# Designing a minibinder against a UXT-like protein

A phenylalanine ring stood out on the helical surface of the target, a bilaterian UXT-like protein, amid hydrophobic side chains bordered by charged ones. The binder was a 68-residue miniprotein. All structures and binding effects described here were inferred by computation, and none was observed experimentally.

Target sequence: MENKSAKILEFEKFVNEKLRTDLKLVLDEQDAVYSEMAEYLQVKDTIEKLTAANPSGQIKKFQTKVDLGCNFYANAMVDDPSKIFISIGFGFYLQMKLDEALKFIDKKVKILNQNAEELSQKASEIKANIKFVLEGLKEMQNLEFKDKNEKQNLFV

Starting binder: SESEEDAEILLEFFRFMLSMASSKEKRKRVLENFKELARYLGDSGDLSEEEVEELEEEFEEEFEEAEQ

The two are predicted to dock like this:
Amino acid sequence: MENKSAKILEFEKFVNEKLRTDLKLVLDEQDAVYSEMAEYLQVKDTIEKLTAANPSGQIKKFQTKVDLGCNFYANAMVDDPSKIFISIGFGFYLQMKLDEALKFIDKKVKILNQNAEELSQKASEIKANIKFVLEGLKEMQNLEFKDKNEKQNLFV
Amino acid sequence: SESEEDAEILLEFFRFMLSMASSKEKRKRVLENFKELARYLGDSGDLSEEEVEELEEEFEEEFEEAEQ
């Protein structure tokens, strides 16, 4: 009706667009954390299977297929499977014994899980604010709808 | 100046939502939600810490006046 209503709707649009953008960023970051965690857990699973296949504790060289992309594979020989290169973040890799890698992975997964929990709490806060703003917009829309219906009923 | 205008619009939206609340419990929920929203906007940098504090004081004053 007045310039006052237009300002309120402008702020509601600003807050809603801000909050929805922030939520997408938090959810995208959470997805990245879960993807990294899944990669570490797959490495852990591989190490545990490799160790179980060689219960003497001495893991023999073996041949495997290396994915070159686009479903191309190359045969490769793993000459010394007692150590692996594992990502430690920031694009760096560190060579470790298999038992050291398991300990590192367990610690890293714990940290990643804590980060995911923090992001989940942040997402819940943003969702609560979005829900609150949308309830206000719904009430404003309901008042305008009632005014139009009352005018129509008055003439019917 | 831009954040000052945003703070004024936020206060007008608060007054609207406060007037729509039919019970003291709903009005208190509106107060708490707007304080949380103002703090969120302060943490994100859209409002200054001073603007957040001023808004929270104004929200409390308007709430207390509505309860009289």

In the starting model, the binder's first helix laid Ile9, Phe13, Phe16, Met17 and Met20 against the target. The second contributed Asn33, Phe34, Leu37 and Tyr40, and loop residue Asp46 formed a salt bridge with target Lys18. Each variant was built on, and compared with, the current lead, initially this design.

## I9G, M17R and A38V

The variant combining I9G, M17R and A38V was predicted to bind worse. In the first helix, Ile9 had rested on target Phe11, and Met17 on target Phe132 and Gly136; second-helix Ala38 had no stable contact. The variant could not be placed reliably. Removing one greasy side chain and charging another may have hurt, but the effects were inseparable.

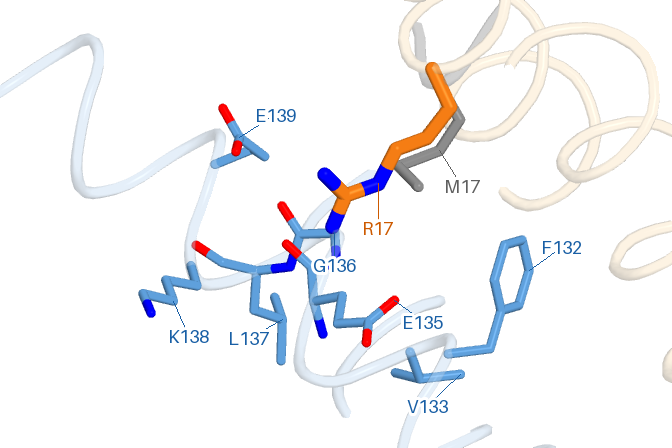
M17R overlaid on the earlier pose near target Phe132, Glu135 and Gly136, with the old side chain gray, the new one orange and target residues blue. Dashes in these pictures mark polar contacts in a single prediction; some don't hold up in repeat predictions, and the text doesn't count them.

## F13L

With F13L alone, the modelled interaction got weaker. The binder's ring had covered target Gly136, where the absence of a side chain leaves room for bulk. The leucine variant had no dependable pose, so in these surroundings the smaller residue may have filled that space poorly.

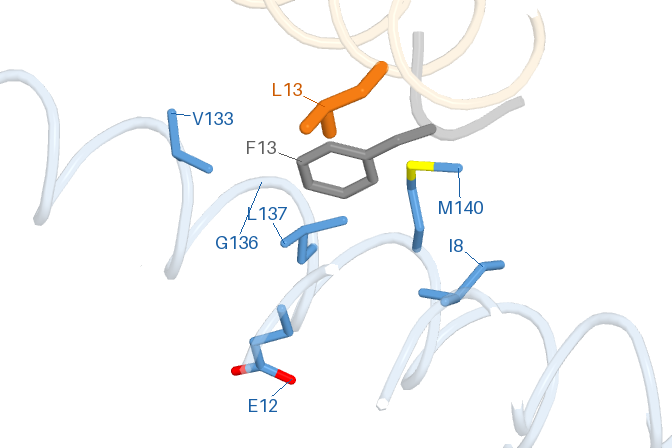
F13L near target Ile8, Val133, Gly136 and Met140.

## M17L

M17L was expected to give a weaker binder. Methionine had lain across target Phe132 and Gly136, and its replacement left the binding mode uncertain. Since leucine is also hydrophobic, methionine's flexible, unbranched shape probably mattered.

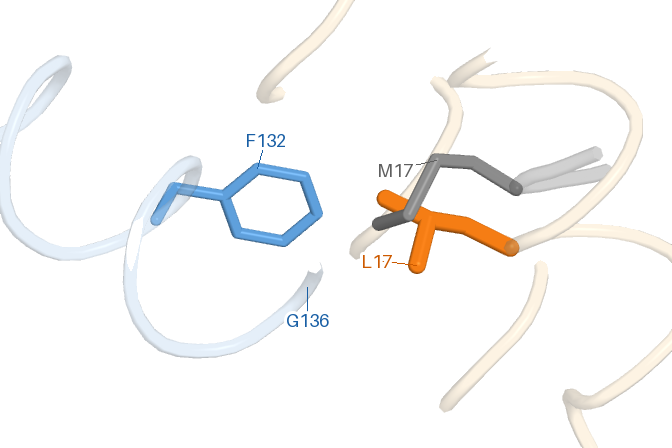
M17L beside target Phe132 and Gly136.

## E12L

E12L made the design less likely to bind, by the model. First-helix Glu12 had no consistent target partner, yet the leucine variant lacked a trustworthy pose. The contacts offered no explanation.

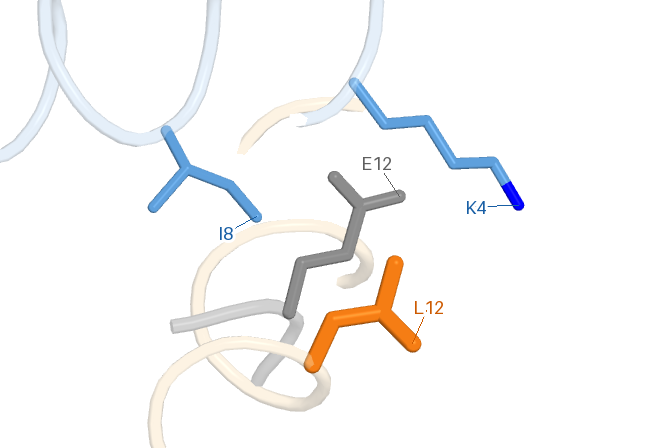
E12L near target Lys4 and Ile8.

## L10A and F13L

Pairing L10A with F13L weakened the modelled interaction. First-helix Leu10 had made no lasting target contact, whereas Phe13 had covered target Gly136. No convincing complex emerged, and F13L could have accounted for that by itself.

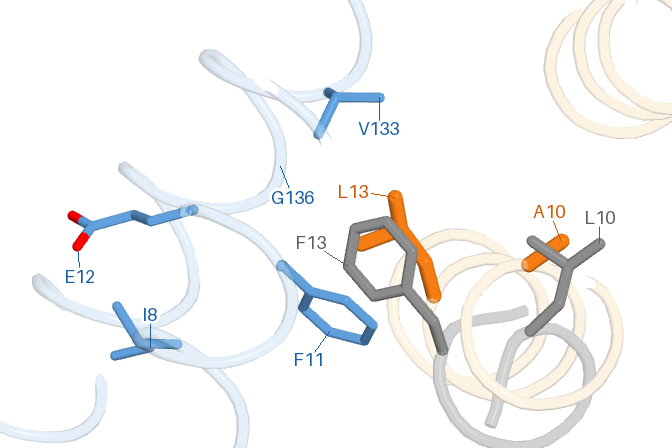
F13L and L10A near target Ile8, Phe11 and Gly136.

## F16V, E36S and L37N

The F16V, E36S and L37N variant was predicted to bind worse. Binder Phe16 had pressed against target Met140 and Leu143, while Leu37 leaned on target Asn129 and Glu36 only grazed it. The new pose was unreliable, perhaps because both helices gave up hydrophobic surface.

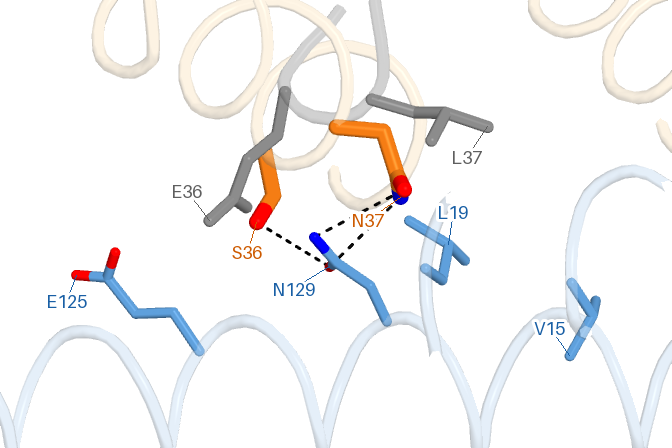
L37N and E36S near target Leu19, Glu125 and Asn129.

## F13L and L37K

F13L together with L37K was expected to make a much weaker binder. The original residues had met target Gly136 and Asn129, respectively, and the variant could not be positioned with confidence. The drop exceeded that for F13L alone, suggesting that a charge at binder position 37 was poorly tolerated.

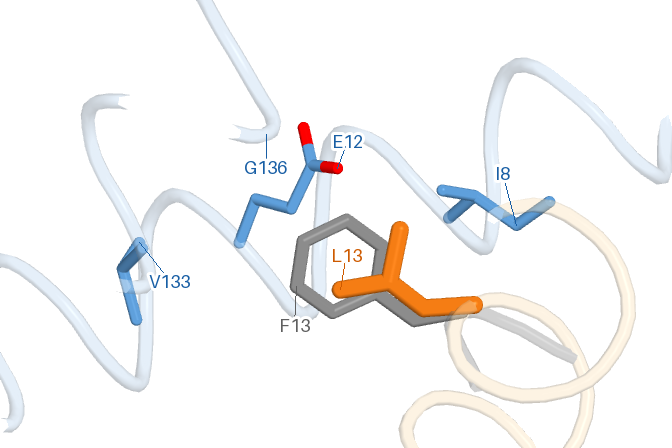
F13L overlaid on the earlier pose near target Ile8, Val133 and Gly136.

## E36R

With E36R, the modelled interaction got stronger. Like the glutamate before it, this second-helix arginine only brushed target Asn129, although binder Phe13 gained contact with target Ile8. Removing a negative charge near target Glu125 may have helped. This variant became the current lead.

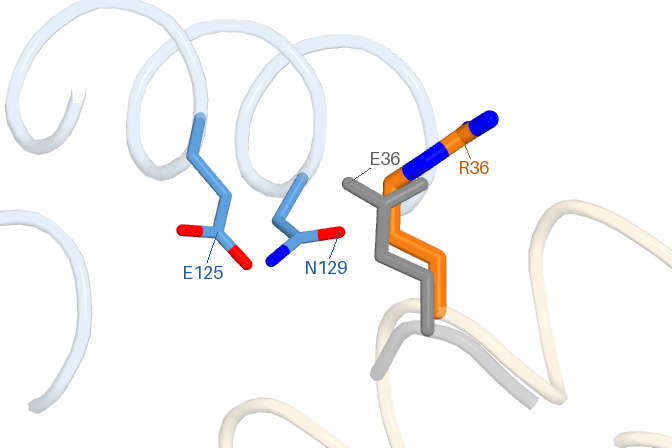
E36R beside target Glu125 and Asn129.

## V30I

V30I left predicted binding essentially unchanged. Both side chains at this second-helix position only skimmed target Phe132, so the extra carbon apparently added little. Valine was kept.

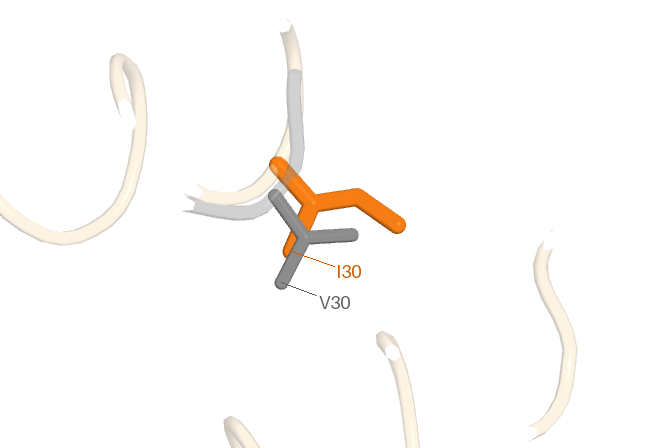
V30I, with no target residue close enough to be drawn.

## L10R and R29L

The design carrying L10R and R29L was less likely to bind, by the model. In the current lead, binder Leu10 touched target Phe11, a contact arginine did not keep. Second-helix position 29 had no stable partner either way.

The interface also shifted. Binder Asp6 left target Phe11, and binder Glu12 and Phe13 left target Ile8. Phe13 reached target Phe11, and binder Leu37 and Leu41 reached target Phe14, evidently without making up the difference.

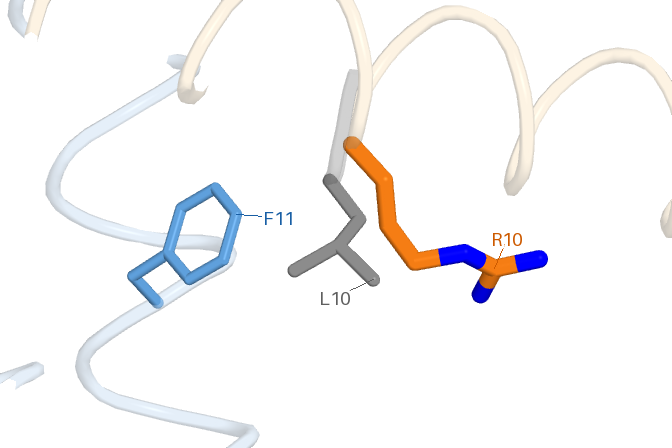
L10R beside target Phe11.

## R36Y

R36Y was predicted to bind far worse. The binder's arginine had only skirted target Asn129, yet with tyrosine no credible pose remained. A rigid ring may have been hard to accommodate at this polar edge.

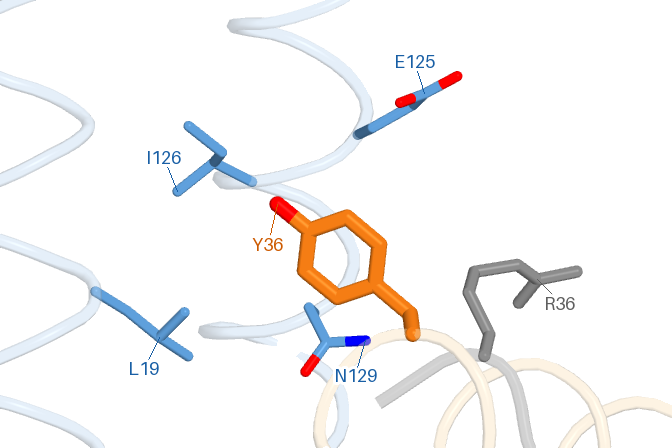
R36Y near target Leu19, Glu125, Ile126 and Asn129.

## F13P and Y40E

Under F13P and Y40E, the modelled interaction got much weaker. Binder Phe13 had contacted target Ile8, Glu12 and Gly136. Second-helix Tyr40 had nestled against target Leu19, Asp22 and Ile126, hydrogen bonding to the aspartate. The variant had no reliable placement, and either edit could explain that: proline disrupts helices, and glutamate would face a like charge.

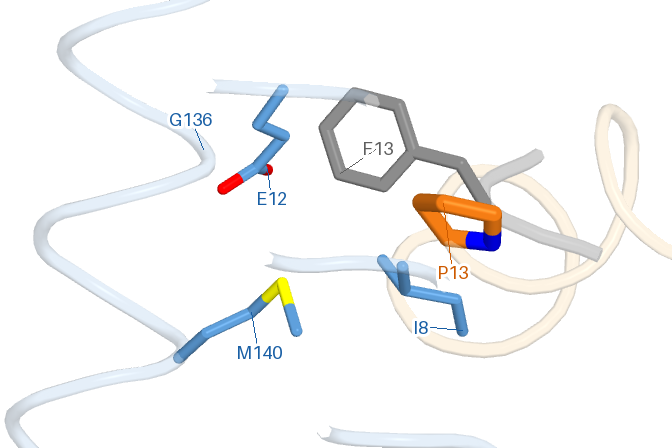
F13P overlaid on the earlier pose near target Ile8, Glu12, Gly136 and Met140.

## I9N, F13L and M20R

The combination of I9N, F13L and M20R was predicted to bind better. Binder Ile9 had touched target Lys7 and Phe11; asparagine kept the ring contact and hydrogen bonded to the lysine. Position 13 traded target Ile8, Glu12 and Gly136 for Phe11 and Met140. Arg20 preserved methionine's contact with target Leu143 and added a salt bridge to target Glu139.

Elsewhere, binder Glu12 left target Ile8 to pair with Lys7, and binder Leu37 and Leu41 settled on target Phe14, while binder Asp6 and Leu10 released target Phe11. F13L had been unfavorable alone, so its effect apparently depended on the surrounding sequence. All three edits entered the current lead, with none individually credited.

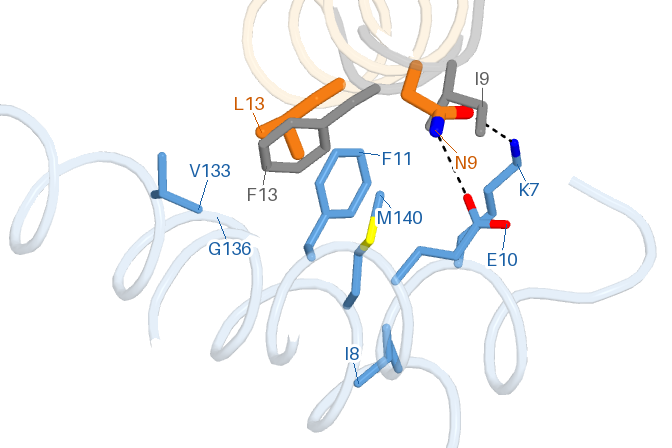
F13L and I9N near target Lys7, Glu10, Phe11 and Met140.

## L13I, F16Y and R36H

L13I, F16Y and R36H together made the design far less likely to bind, by the model. Binder Leu13 had sat on target Phe11 and Met140, and Phe16 on target Glu139, Met140 and Leu143; Arg36 had grazed target Glu125 and Asn129. The pose became uncertain. Altered branching, a hydroxyl in a greasy patch or a ring at position 36 could each have contributed.

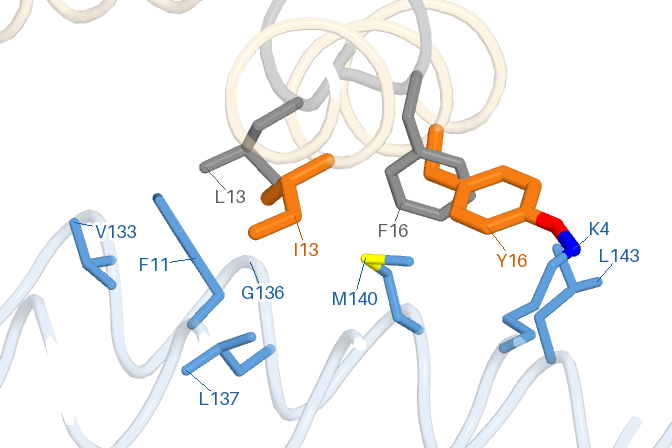
F16Y and L13I near target Phe11, Met140 and Leu143.

## E5R, L13Y and Y40E

A much weaker binder was expected from E5R, L13Y and Y40E. First-helix Glu5 had lain near the like-charged target Glu10, so arginine there was chemically reasonable. However, the variant also enlarged the binder side chain facing target Phe11 and Met140, and removed the tyrosine bonded to target Asp22. It had no dependable pose, and no single cause could be isolated.

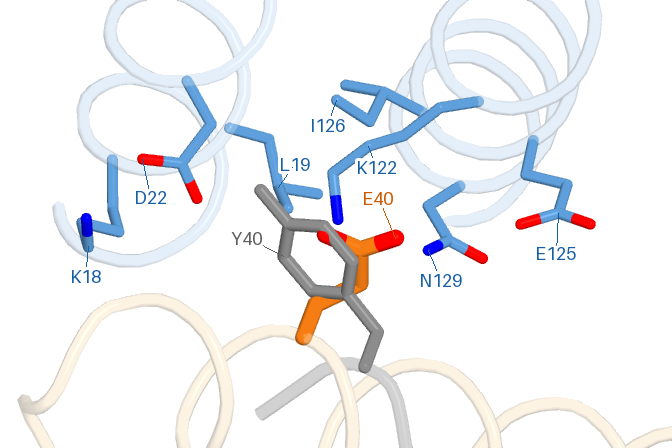
Y40E near target Lys18, Leu19, Asp22 and Ile126.

## R36A

After R36A, the modelled interaction was about as strong as before. Alanine lost arginine's glancing contacts with target Glu125 and Asn129. The earlier benefit of E36R may therefore have come mainly from removing glutamate. The current lead kept arginine.

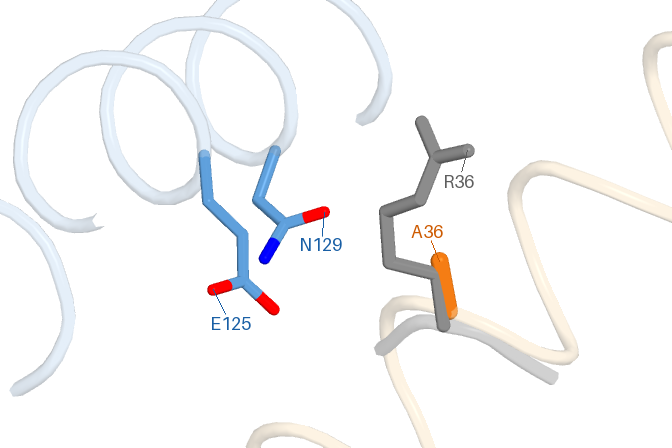
R36A beside target Glu125 and Asn129.

## F16Q, R20H and L41V

The variant with F16Q, R20H and L41V was predicted to bind far worse. Binder Gln16 held on to target Met140 but lost Glu139 and Leu143. His20 touched both of those without arginine's salt bridge, and second-helix Val41 still met target Phe14.

Binder Leu13 gained target Val133, but binder Glu12 lost its salt bridge to target Lys7, and Asp46 no longer packed against target Lys18. Reduced hydrophobic coverage at position 16 was a plausible, unconfirmed cause.

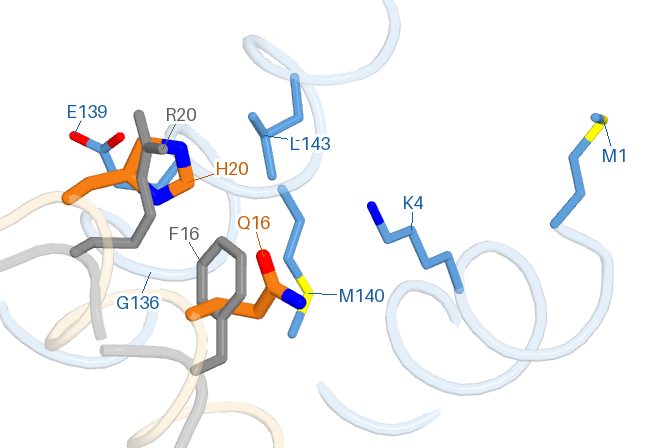
F16Q and R20H near target Glu139, Met140 and Leu143.

## R20Q and F34A

R20Q with F34A strengthened the modelled interaction. Binder Gln20 gave up the salt bridge and only brushed target Glu139 and Leu143, while Ala34 still touched target Phe132, as phenylalanine had. Binder Leu13 moved from target Met140 onto Phe132 and Val133, and binder Met17 gained target Glu135. Asp46 lost its packing against target Lys18 but was still salt bridged to it.

The smaller residue at 34 may have let the first helix close in around target Phe132, although neither edit was tested alone. Both were carried forward.

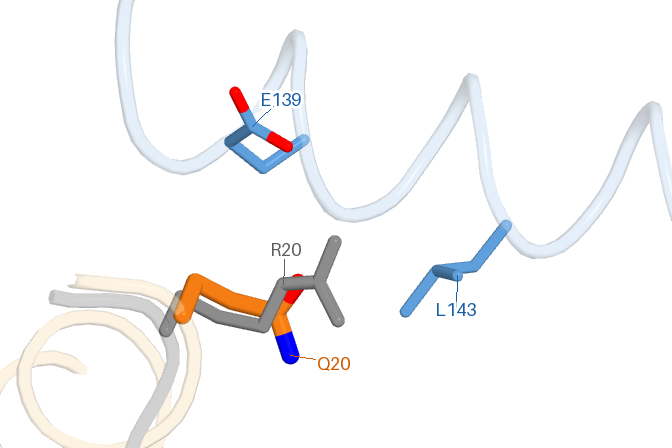
R20Q beside target Glu139 and Leu143.

## The final design

That variant was the best overall, differing from the start by I9N, F13L, M20Q, F34A and E36R. It was predicted to bind far better than the starting design, with a confidently modelled interface.

Final binder: SESEEDAENLLELFRFMLSQASSKEKRKRVLENAKRLARYLGDSGDLSEEEVEELEEEFEEEFEEAEQ

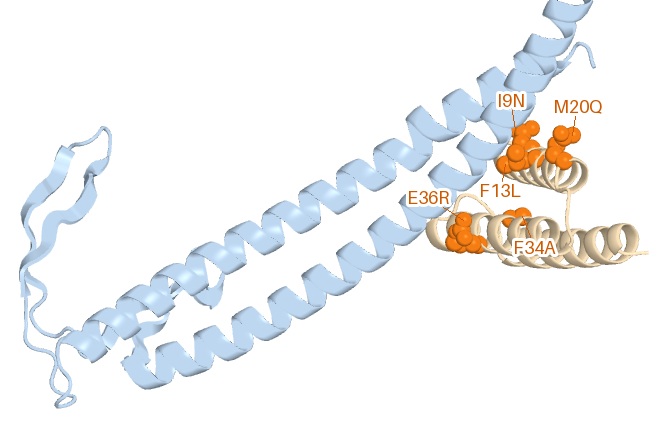
The final complex, with the target pale blue, the binder pale orange and side chains differing from the start as orange spheres.

## What this target wants from a binder

The predictions favored a largely hydrophobic cradle around target Phe132, formed by binder Leu13, Met17, Asn33, Ala34 and Leu37. Flexible methionine was preferred at 17, while leucine at 13 and alanine at 34 were favored only alongside other edits. Binder Phe16 covered target Met140 and Leu143, and binder Leu37 and Leu41 covered target Phe14. Tyr40 supplied both a ring for target Leu19 and Ile126 and a hydrogen bond to target Asp22.

At the rim, the predictions favored complementary polar groups. Binder Asn9 hydrogen bonded to target Lys7 and Glu10, Glu12 paired with target Lys7, and Asp46 with target Lys18. In the final model, binder Arg36 also hydrogen bonded to target Asn129 and the backbone of Ala128, although alanine had served comparably one lead earlier. A salt bridge from position 20 appeared dispensable.

The predictions argued against glutamate or tyrosine at binder position 36, leucine at 12 or 17, and lysine at 37. Proline at 13 and replacements of Phe16 or Tyr40 also looked risky, though they were tested only in combination with other edits.